# Fitting a helical minibinder to a nucleotidyltransferase domain

A helical protein surface that mixes nonpolar and charged side chains poses a double problem: a binder must cover the nonpolar groups while leaving each charge either a partner or access to water. The site considered here belongs to a polymerase beta nucleotidyltransferase domain-containing protein from the Microgenomates group, and the binder has 65 residues.

Target sequence: MKNPISQNTINKITSLLASEKEIISAYVFGSRAKGKETKSSDLDIGILCLEKSAVNQRRLATDIQKLISGTETDVVLADLSNNPLLLIQIINGNLIYEKNSRERTNLESRVLFSYEDSKHFRNIKKFYLEKSFKEGIYAY

Starting binder: SLRALFRLFKERGLLENYPSWREEEREAVESALREIAESSDDEMVRPVARKLLQILRELLEEDEQ

Here is the predicted structure of the unmutated complex.
Amino acid sequence: MKNPISQNTINKITSLLASEKEIISAYVFGSRAKGKETKSSDLDIGILCLEKSAVNQRRLATDIQKLISGTETDVVLADLSNNPLLLIQIINGNLIYEKNSRERTNLESRVLFSYEDSKHFRNIKKFYLEKSFKEGIYAY
Amino acid sequence: SLRALFRLFKERGLLENYPSWREEEREAVESALREIAESSDDEMVRPVARKLLQILRELLEEDEQ
């Protein structure tokens, strides 16, 4: 499925994002990545940075929405402190901005490894919850 | 172990000095990424692992020239 954002609009978004030195990369993700079950008016943009507290997400989302007329746009600003499940979904999206290839690829590798690391802990937690249920001991 | 390798890359960044890493470390990283790319049942990680593996190999080819 093709990117619903025109190249002219993408260029405007990249100019906006390039003015924020903390922003490393941006992607169209979410239901677009799955291809079929999209709300016709929703667009999800995931933006990765090194330290999200240094970026005003509300202002950024407002500015991006002004550039994308006619489509309701959700902007998610994230860094490595965010849920790894969210992060892996973002980087599997369609890349629309990168500060440079080296920094984007380094950050994506850290997302992958954070996600794989978190799977190990999720499996341990699932094991103990299932054990507690079988033994009549519920998680507190 | 795979977990130890992931912690190492989380701390060092993957591309910073990759061509200058010890051969054993590079082989372990590429083996882990190849296993994920080819054998993981998690569809979220296979494309990312494949992308990273290709980039690491390209970095080594550039360094050899």

All structures and binding changes are computational predictions, not observations. Each design makes replacements in the parent, the best binder so far, and these are discarded unless stated otherwise.

## 1. A49W and K51L

In binder helix 4, Ala49 grazes target Leu112, and Lys51 forms a salt bridge with target Glu108. Given A49W and K51L, the design is expected to bind far less well than the parent. No reliable pose emerges, so either crowding by tryptophan or loss of the charge pair could be responsible.

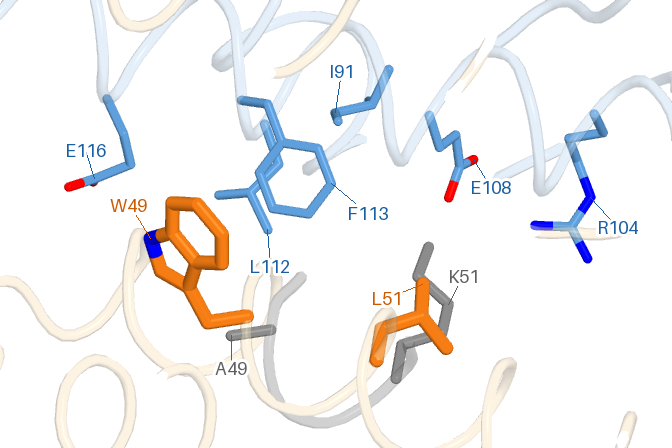
A49W and K51L (old side chains gray, new orange), with target residues including Glu108 and Leu112 in blue. Throughout, dashed lines are the polar contacts of just the one model drawn; the text goes by what most predictions agree on, which may be fewer bonds.

## 2. L14G and L15T

The binder's loop residue Leu14 rests on target Ser109, while Leu15 in helix 2 contacts target Arg102, Thr105 and Asn106. With L14G and L15T, affinity will probably increase greatly. The binder shifts, and Thr15 hydrogen-bonds to target Ser109 and lies against Phe113. Binder Phe6 also reaches target Leu112, suggesting that the smaller residues permit better seating. Both replacements are kept.

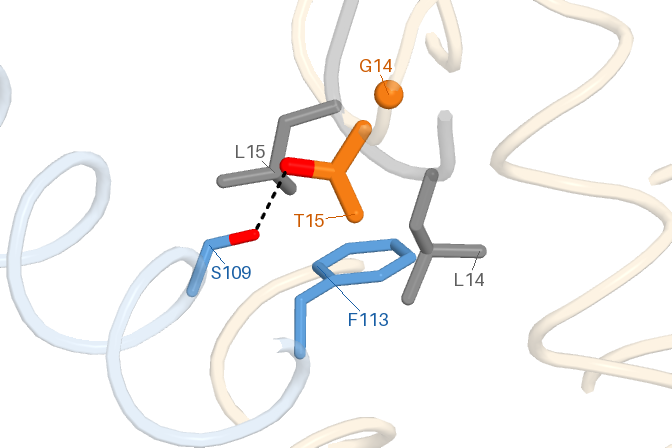
L14G and L15T with target Ser109 and Phe113.

## 3. L2D and R3S

In binder helix 1, Leu2 brushes target Glu116, and Arg3 hydrogen-bonds to target His120. L2D with R3S is predicted to reduce affinity sharply. The pose is uncertain, but aspartate may repel Glu116, and serine may be too short to reach His120.

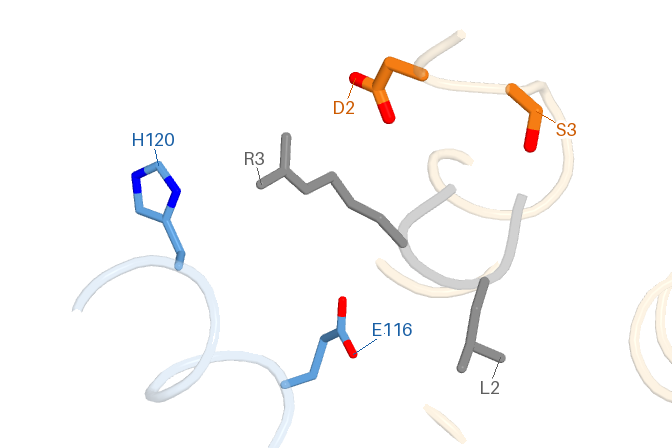
L2D and R3S with target Glu116 and His120.

## 4. M44K and E62P

In binder helix 4, Met44 lies against target Ile88 and Tyr115, while Glu62 skims target Ser101 and Arg102. Given M44K and E62P, binding is expected to fall short of the parent's. Lys44 only grazes Tyr115, and Pro62 makes no lasting contact. Lysine probably suits this nonpolar patch poorly, and proline may disturb the helix.

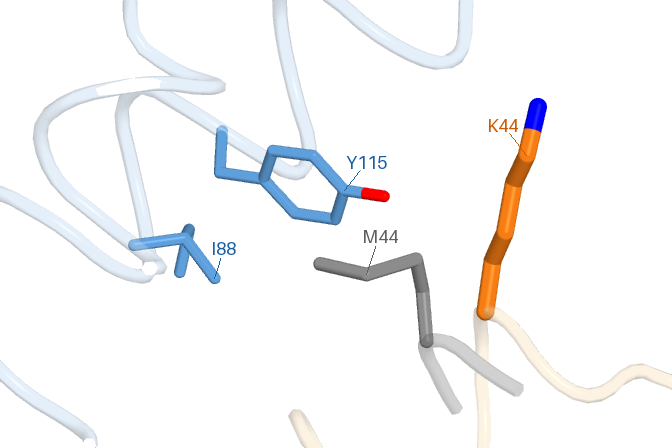
M44K with target Ile88 and Tyr115.

## 5. T15I and E16D

Binder Thr15 and Glu16 hydrogen-bond to target Ser109 and Asn106, respectively. With T15I and E16D, affinity will probably decrease greatly. In a shifted pose, Ile15 contacts target Thr105 and Asn106, while Asp16 scarcely reaches the surface. Removing a hydroxyl and shortening an acid plausibly cost the two original bonds.

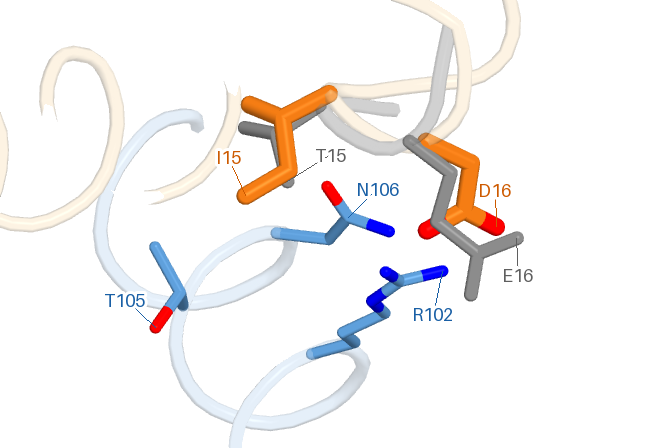
T15I and E16D with target Arg102, Thr105 and Asn106.

## 6. K10L and G14H

Lys10 in binder helix 1 lies on target Phe113 and pairs with Asp117; binder Gly14 brushes the same ring. K10L with G14H is predicted to weaken binding greatly. Leu10 retains the ring contact but cannot form the salt bridge, and His14 finds no steady partner. Either lost charge or added loop bulk may explain the result.

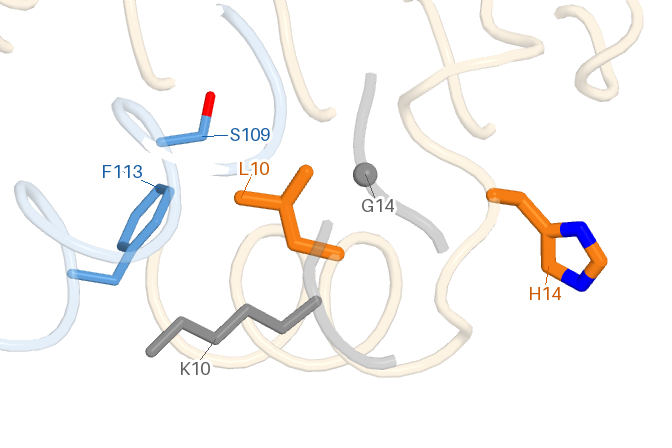
K10L and G14H with target Ser109 and Phe113.

## 7. E16R

Binder Glu16 hydrogen-bonds to target Asn106. Given E16R alone, the design is expected to bind far more weakly than the parent. It cannot be placed reliably, although reversing a charge near target Arg102 is a plausible cause.

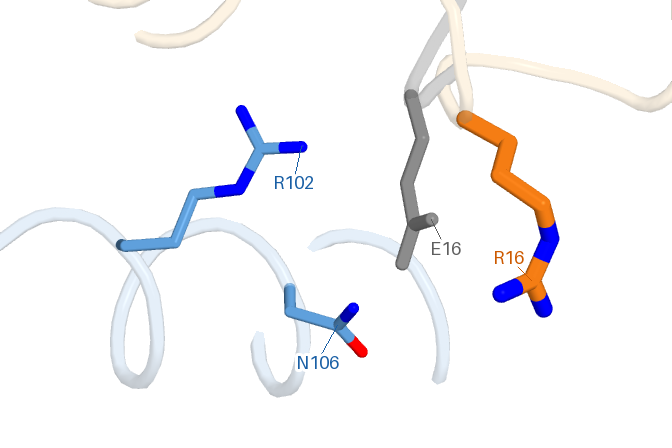
E16R with target Arg102 and Asn106.

## 8. F6W and L59W

Phe6 in binder helix 1 nestles against target Leu112, Phe113 and Glu116; Leu59 in helix 4 grazes target Thr105. With F6W and L59W, affinity will probably decrease. Trp59 gains packing against target Arg102 and Thr105, but Trp6 retains only Phe113 as the binder moves. The larger ring at position 6 may fit less well.

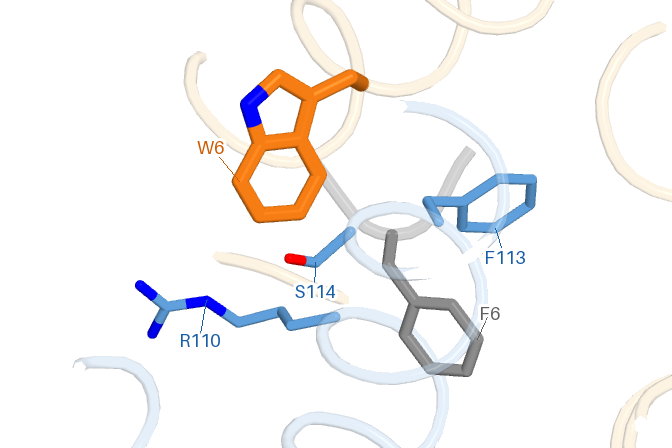
F6W with target Arg110, Phe113 and Ser114.

## 9. L2K and T15Q

Binder Leu2 lightly touches target Glu116, while Thr15 engages target Ser109 and Phe113. L2K with T15Q is predicted to reduce affinity severely. Glutamine may be too long to bond as threonine does, but without a dependable pose the cause remains open.

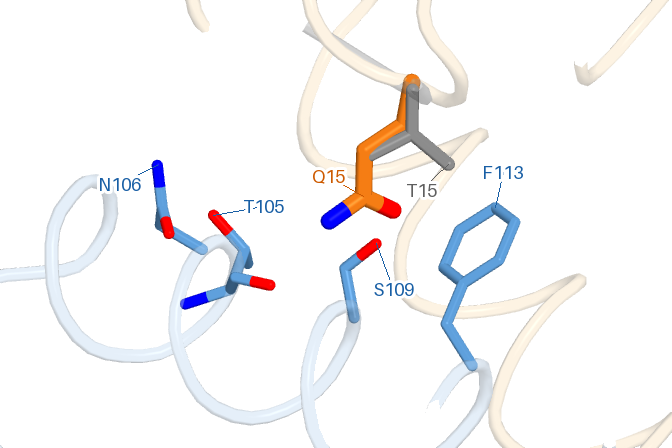
T15Q with target Thr105, Asn106, Ser109 and Phe113.

## 10. F6W and K10Y

Binder Phe6 and Lys10 both cover target Phe113, and the lysine pairs with target Asp117. Given F6W and K10Y, binding is expected to fall far below the parent's. In the altered pose, Trp6 meets Phe113 and Asp117, while Tyr10 has no stable contact. Losing the salt bridge may compound a poorer ring fit.

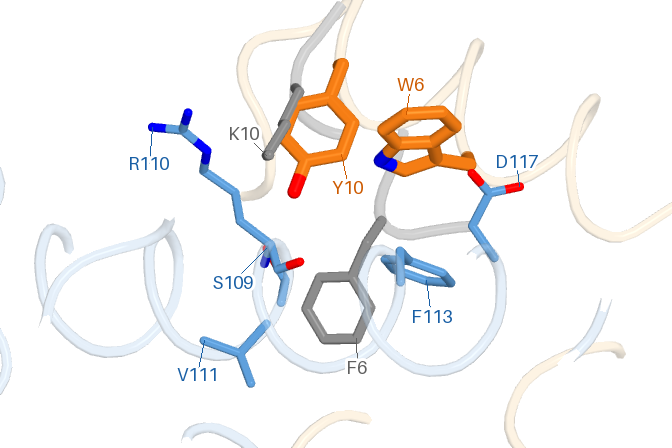
F6W and K10Y with target residues including Phe113 and Asp117.

## 11. R3W

Binder Arg3 hydrogen-bonds to target His120. With R3W, affinity will probably drop steeply. Trp3 finds no steady partner, and binder Phe6 and Lys10 lose packing as the pose changes. Arginine therefore seems to help position helix 1.

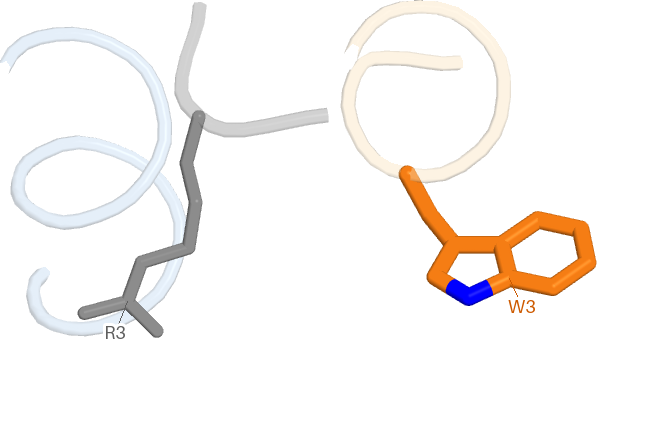
R3W, with no target residue near enough to be drawn.

## 12. E16R and K51R

Binder Glu16 bonds to target Asn106. Binder Lys51 bonds to the backbone of target Ile91, pairs with Glu108, and lies along both and Leu112. E16R with K51R is predicted to reduce affinity greatly. The binder shifts, and Arg16 pairs with target Glu103; Arg51 keeps the polar contacts but loses the packing. Since E16R alone fares badly, it could account for the loss.

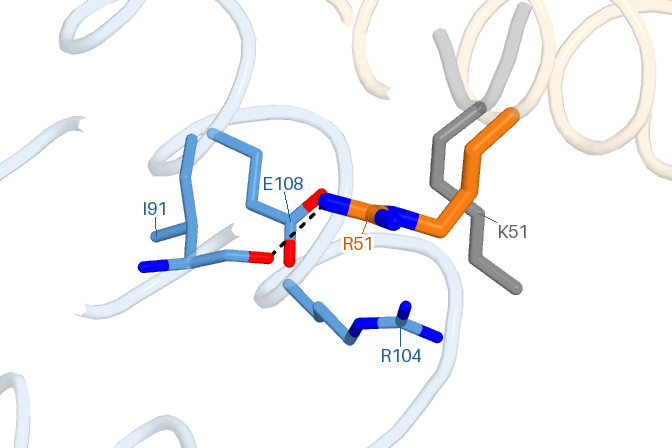
K51R with target Ile91, Arg104 and Glu108.

## 13. F9L and E58D

Phe9 in binder helix 1 rests on target Phe113, while Glu58 in helix 4 pairs with target Arg104 and touches Thr105. Given F9L and E58D, the design is expected to bind much less well than the parent. No trustworthy pose results. Both replacements look conservative, but each shortens a side chain that may need its reach.

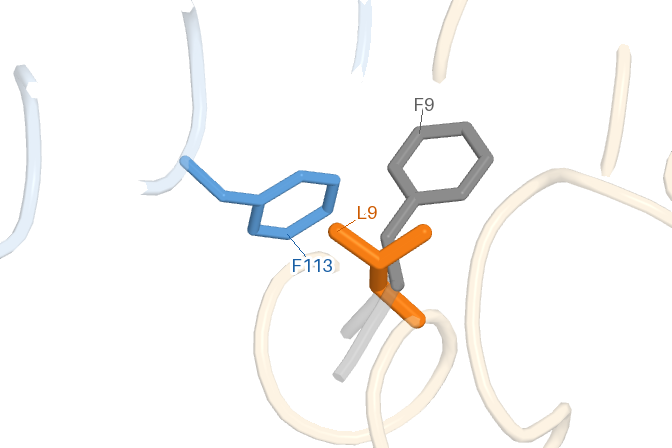
F9L with target Phe113.

## 14. I55L and E62Q

In binder helix 4, Ile55 sits against target Glu108 and Ser109, and Glu62 skims target Ser101 and Arg102. With I55L and E62Q, affinity will probably stay about the same, so the parent is retained. Leu55 moves onto target Thr105, and Gln62 makes no steady contact. The shifted binder loses its bonds to target Asp117 and Ser109, but new contacts by binder Leu2, Phe9 and Thr15 may compensate.

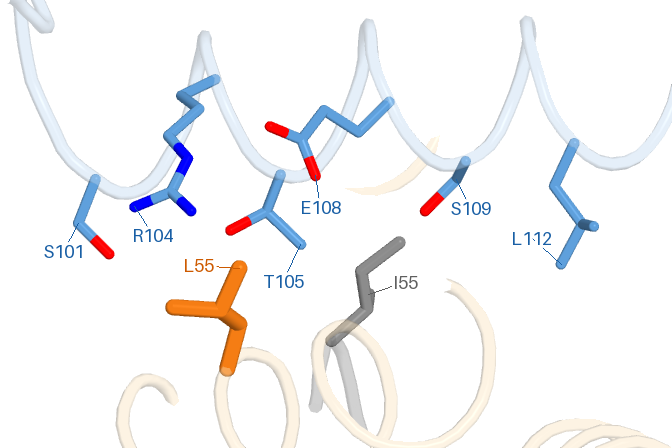
I55L with target residues including Thr105, Glu108 and Ser109.

## 15. F6R and E62L

Binder Phe6 contacts target Leu112, Phe113 and Glu116, whereas Glu62 only brushes the target. F6R with E62L is predicted to lower affinity sharply. Arg6 keeps Phe113 and pairs with target Asp117, but binder Lys10 loses both, and Leu62 has no steady partner. The new arginine may compete with the lysine while sacrificing nonpolar packing.

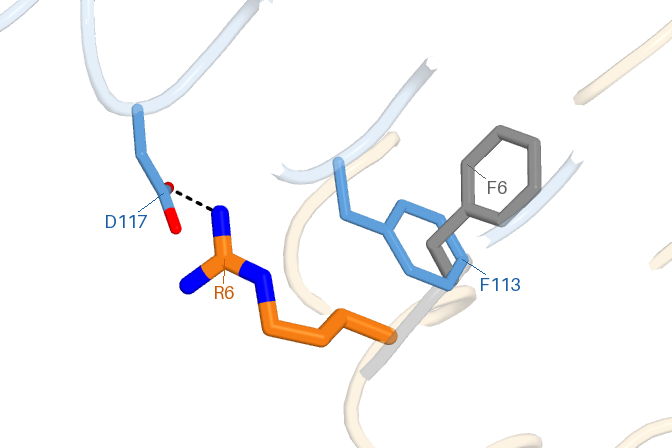
F6R with target Phe113 and Asp117.

## 16. K10R and V45A

Binder Lys10 engages target Phe113 and Asp117; Val45 in helix 4 grazes target Lys119. Given K10R and V45A, the design is expected to surpass the parent in binding. Arg10 keeps both interactions, and Ala45 has no lasting contact. Arginine's flat, charged end may suit a ring beside an acid, but the contacts do not reveal which replacement helps. Both are carried forward.

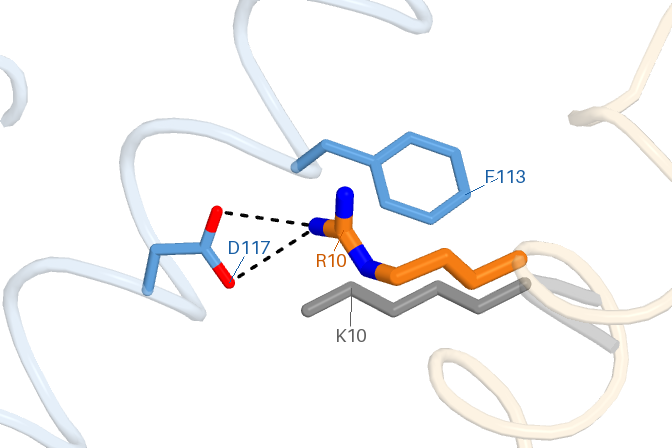
K10R with target Phe113 and Asp117.

## 17. L2F and D42S

Binder Leu2 brushes target Glu116, and the loop residue Asp42 pairs with target Lys119. With L2F and D42S, affinity will probably decrease greatly. Phe2 adds bulk without new contacts, and Ser42 loses the salt bridge. The parent's pairing of Glu62 with target Arg102 also disappears, so lost charge pairs may contribute.

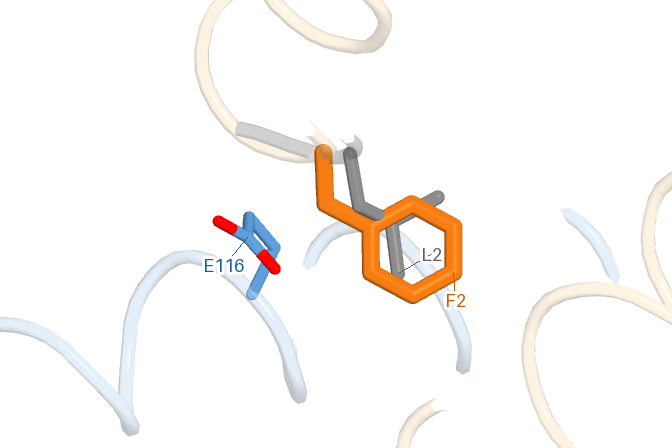
L2F with target Glu116.

## 18. E62R

In this parent, Glu62 forms a salt bridge with target Arg102. E62R is predicted to enhance affinity. Arg62 hydrogen-bonds to target Thr105 and to both the backbone and side chain of Ser101, while still lying against Arg102. These bonds apparently outweigh the repulsion between like charges. The replacement is kept.

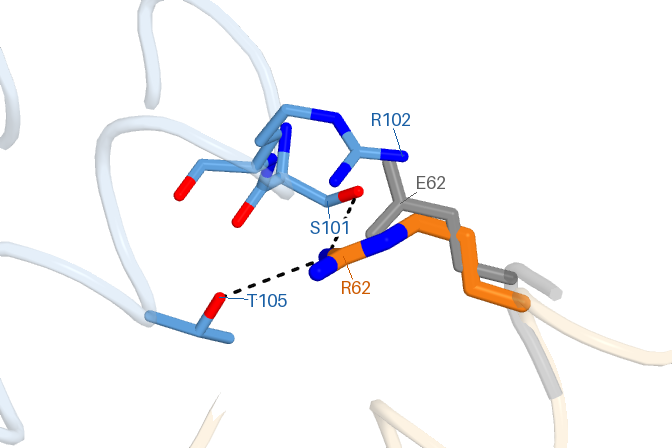
E62R with target Ser101, Arg102 and Thr105.

## 19. D42S and R62E

Binder Asp42 pairs with target Lys119, and Arg62 bonds to target Ser101 and Thr105. Given D42S and R62E, binding is expected to fall short of the parent's. Ser42 loses the salt bridge, and Glu62 contacts only Ser101; both losses may matter. This sequence differs from design 17 only at position 2, so its milder decline suggests that L2F is itself costly.

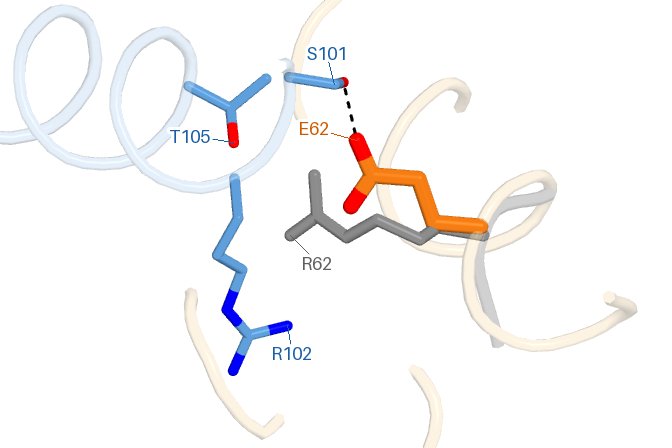
R62E with target Ser101, Arg102 and Thr105.

## What the target asks of a binder

The best binder is design 18, which carries K10R, L14G, L15T, V45A and E62R. Its interface is modelled with confidence, and it is predicted to bind far better than the starting sequence.

Final binder: SLRALFRLFRERGGTENYPSWREEEREAVESALREIAESSDDEMARPVARKLLQILRELLERDEQ

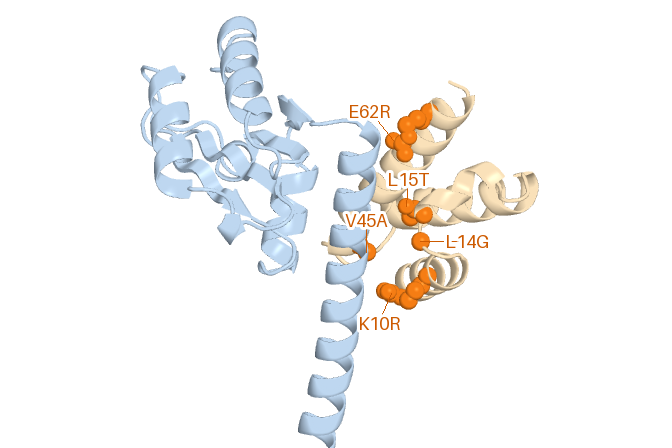
The final complex, with the target pale blue, the binder pale orange and side chains that differ from the start as orange spheres.

The predictions favor a nonpolar center. Binder Phe6 and Phe9 cover target Phe113, with Arg10 lying against the ring and pairing with target Asp117. On helix 4, Met44 and Val48 cover target Ile88 and Tyr115, and Leu52 meets target Leu112. Glycine at binder position 14 and threonine at 15 are favored as a pair, the threonine bonding to target Ser109.

Around this center, the predictions favor polar side chains of suitable reach. The binder's acids Glu16, Asp42 and Glu58 pair with target Arg102, Lys119 and Arg104, respectively. Its bases Arg3, Lys51 and Arg62 engage target His120, Glu108 and Ser101.

The clearest replacements to avoid are R3W and E16R, each unfavorable alone. Paired replacements argue more tentatively against tryptophan or arginine at binder position 6, an uncharged residue at 10 or 42, larger residues at 14 and 15, shorter ones at 9 and 58, and lysine at 44.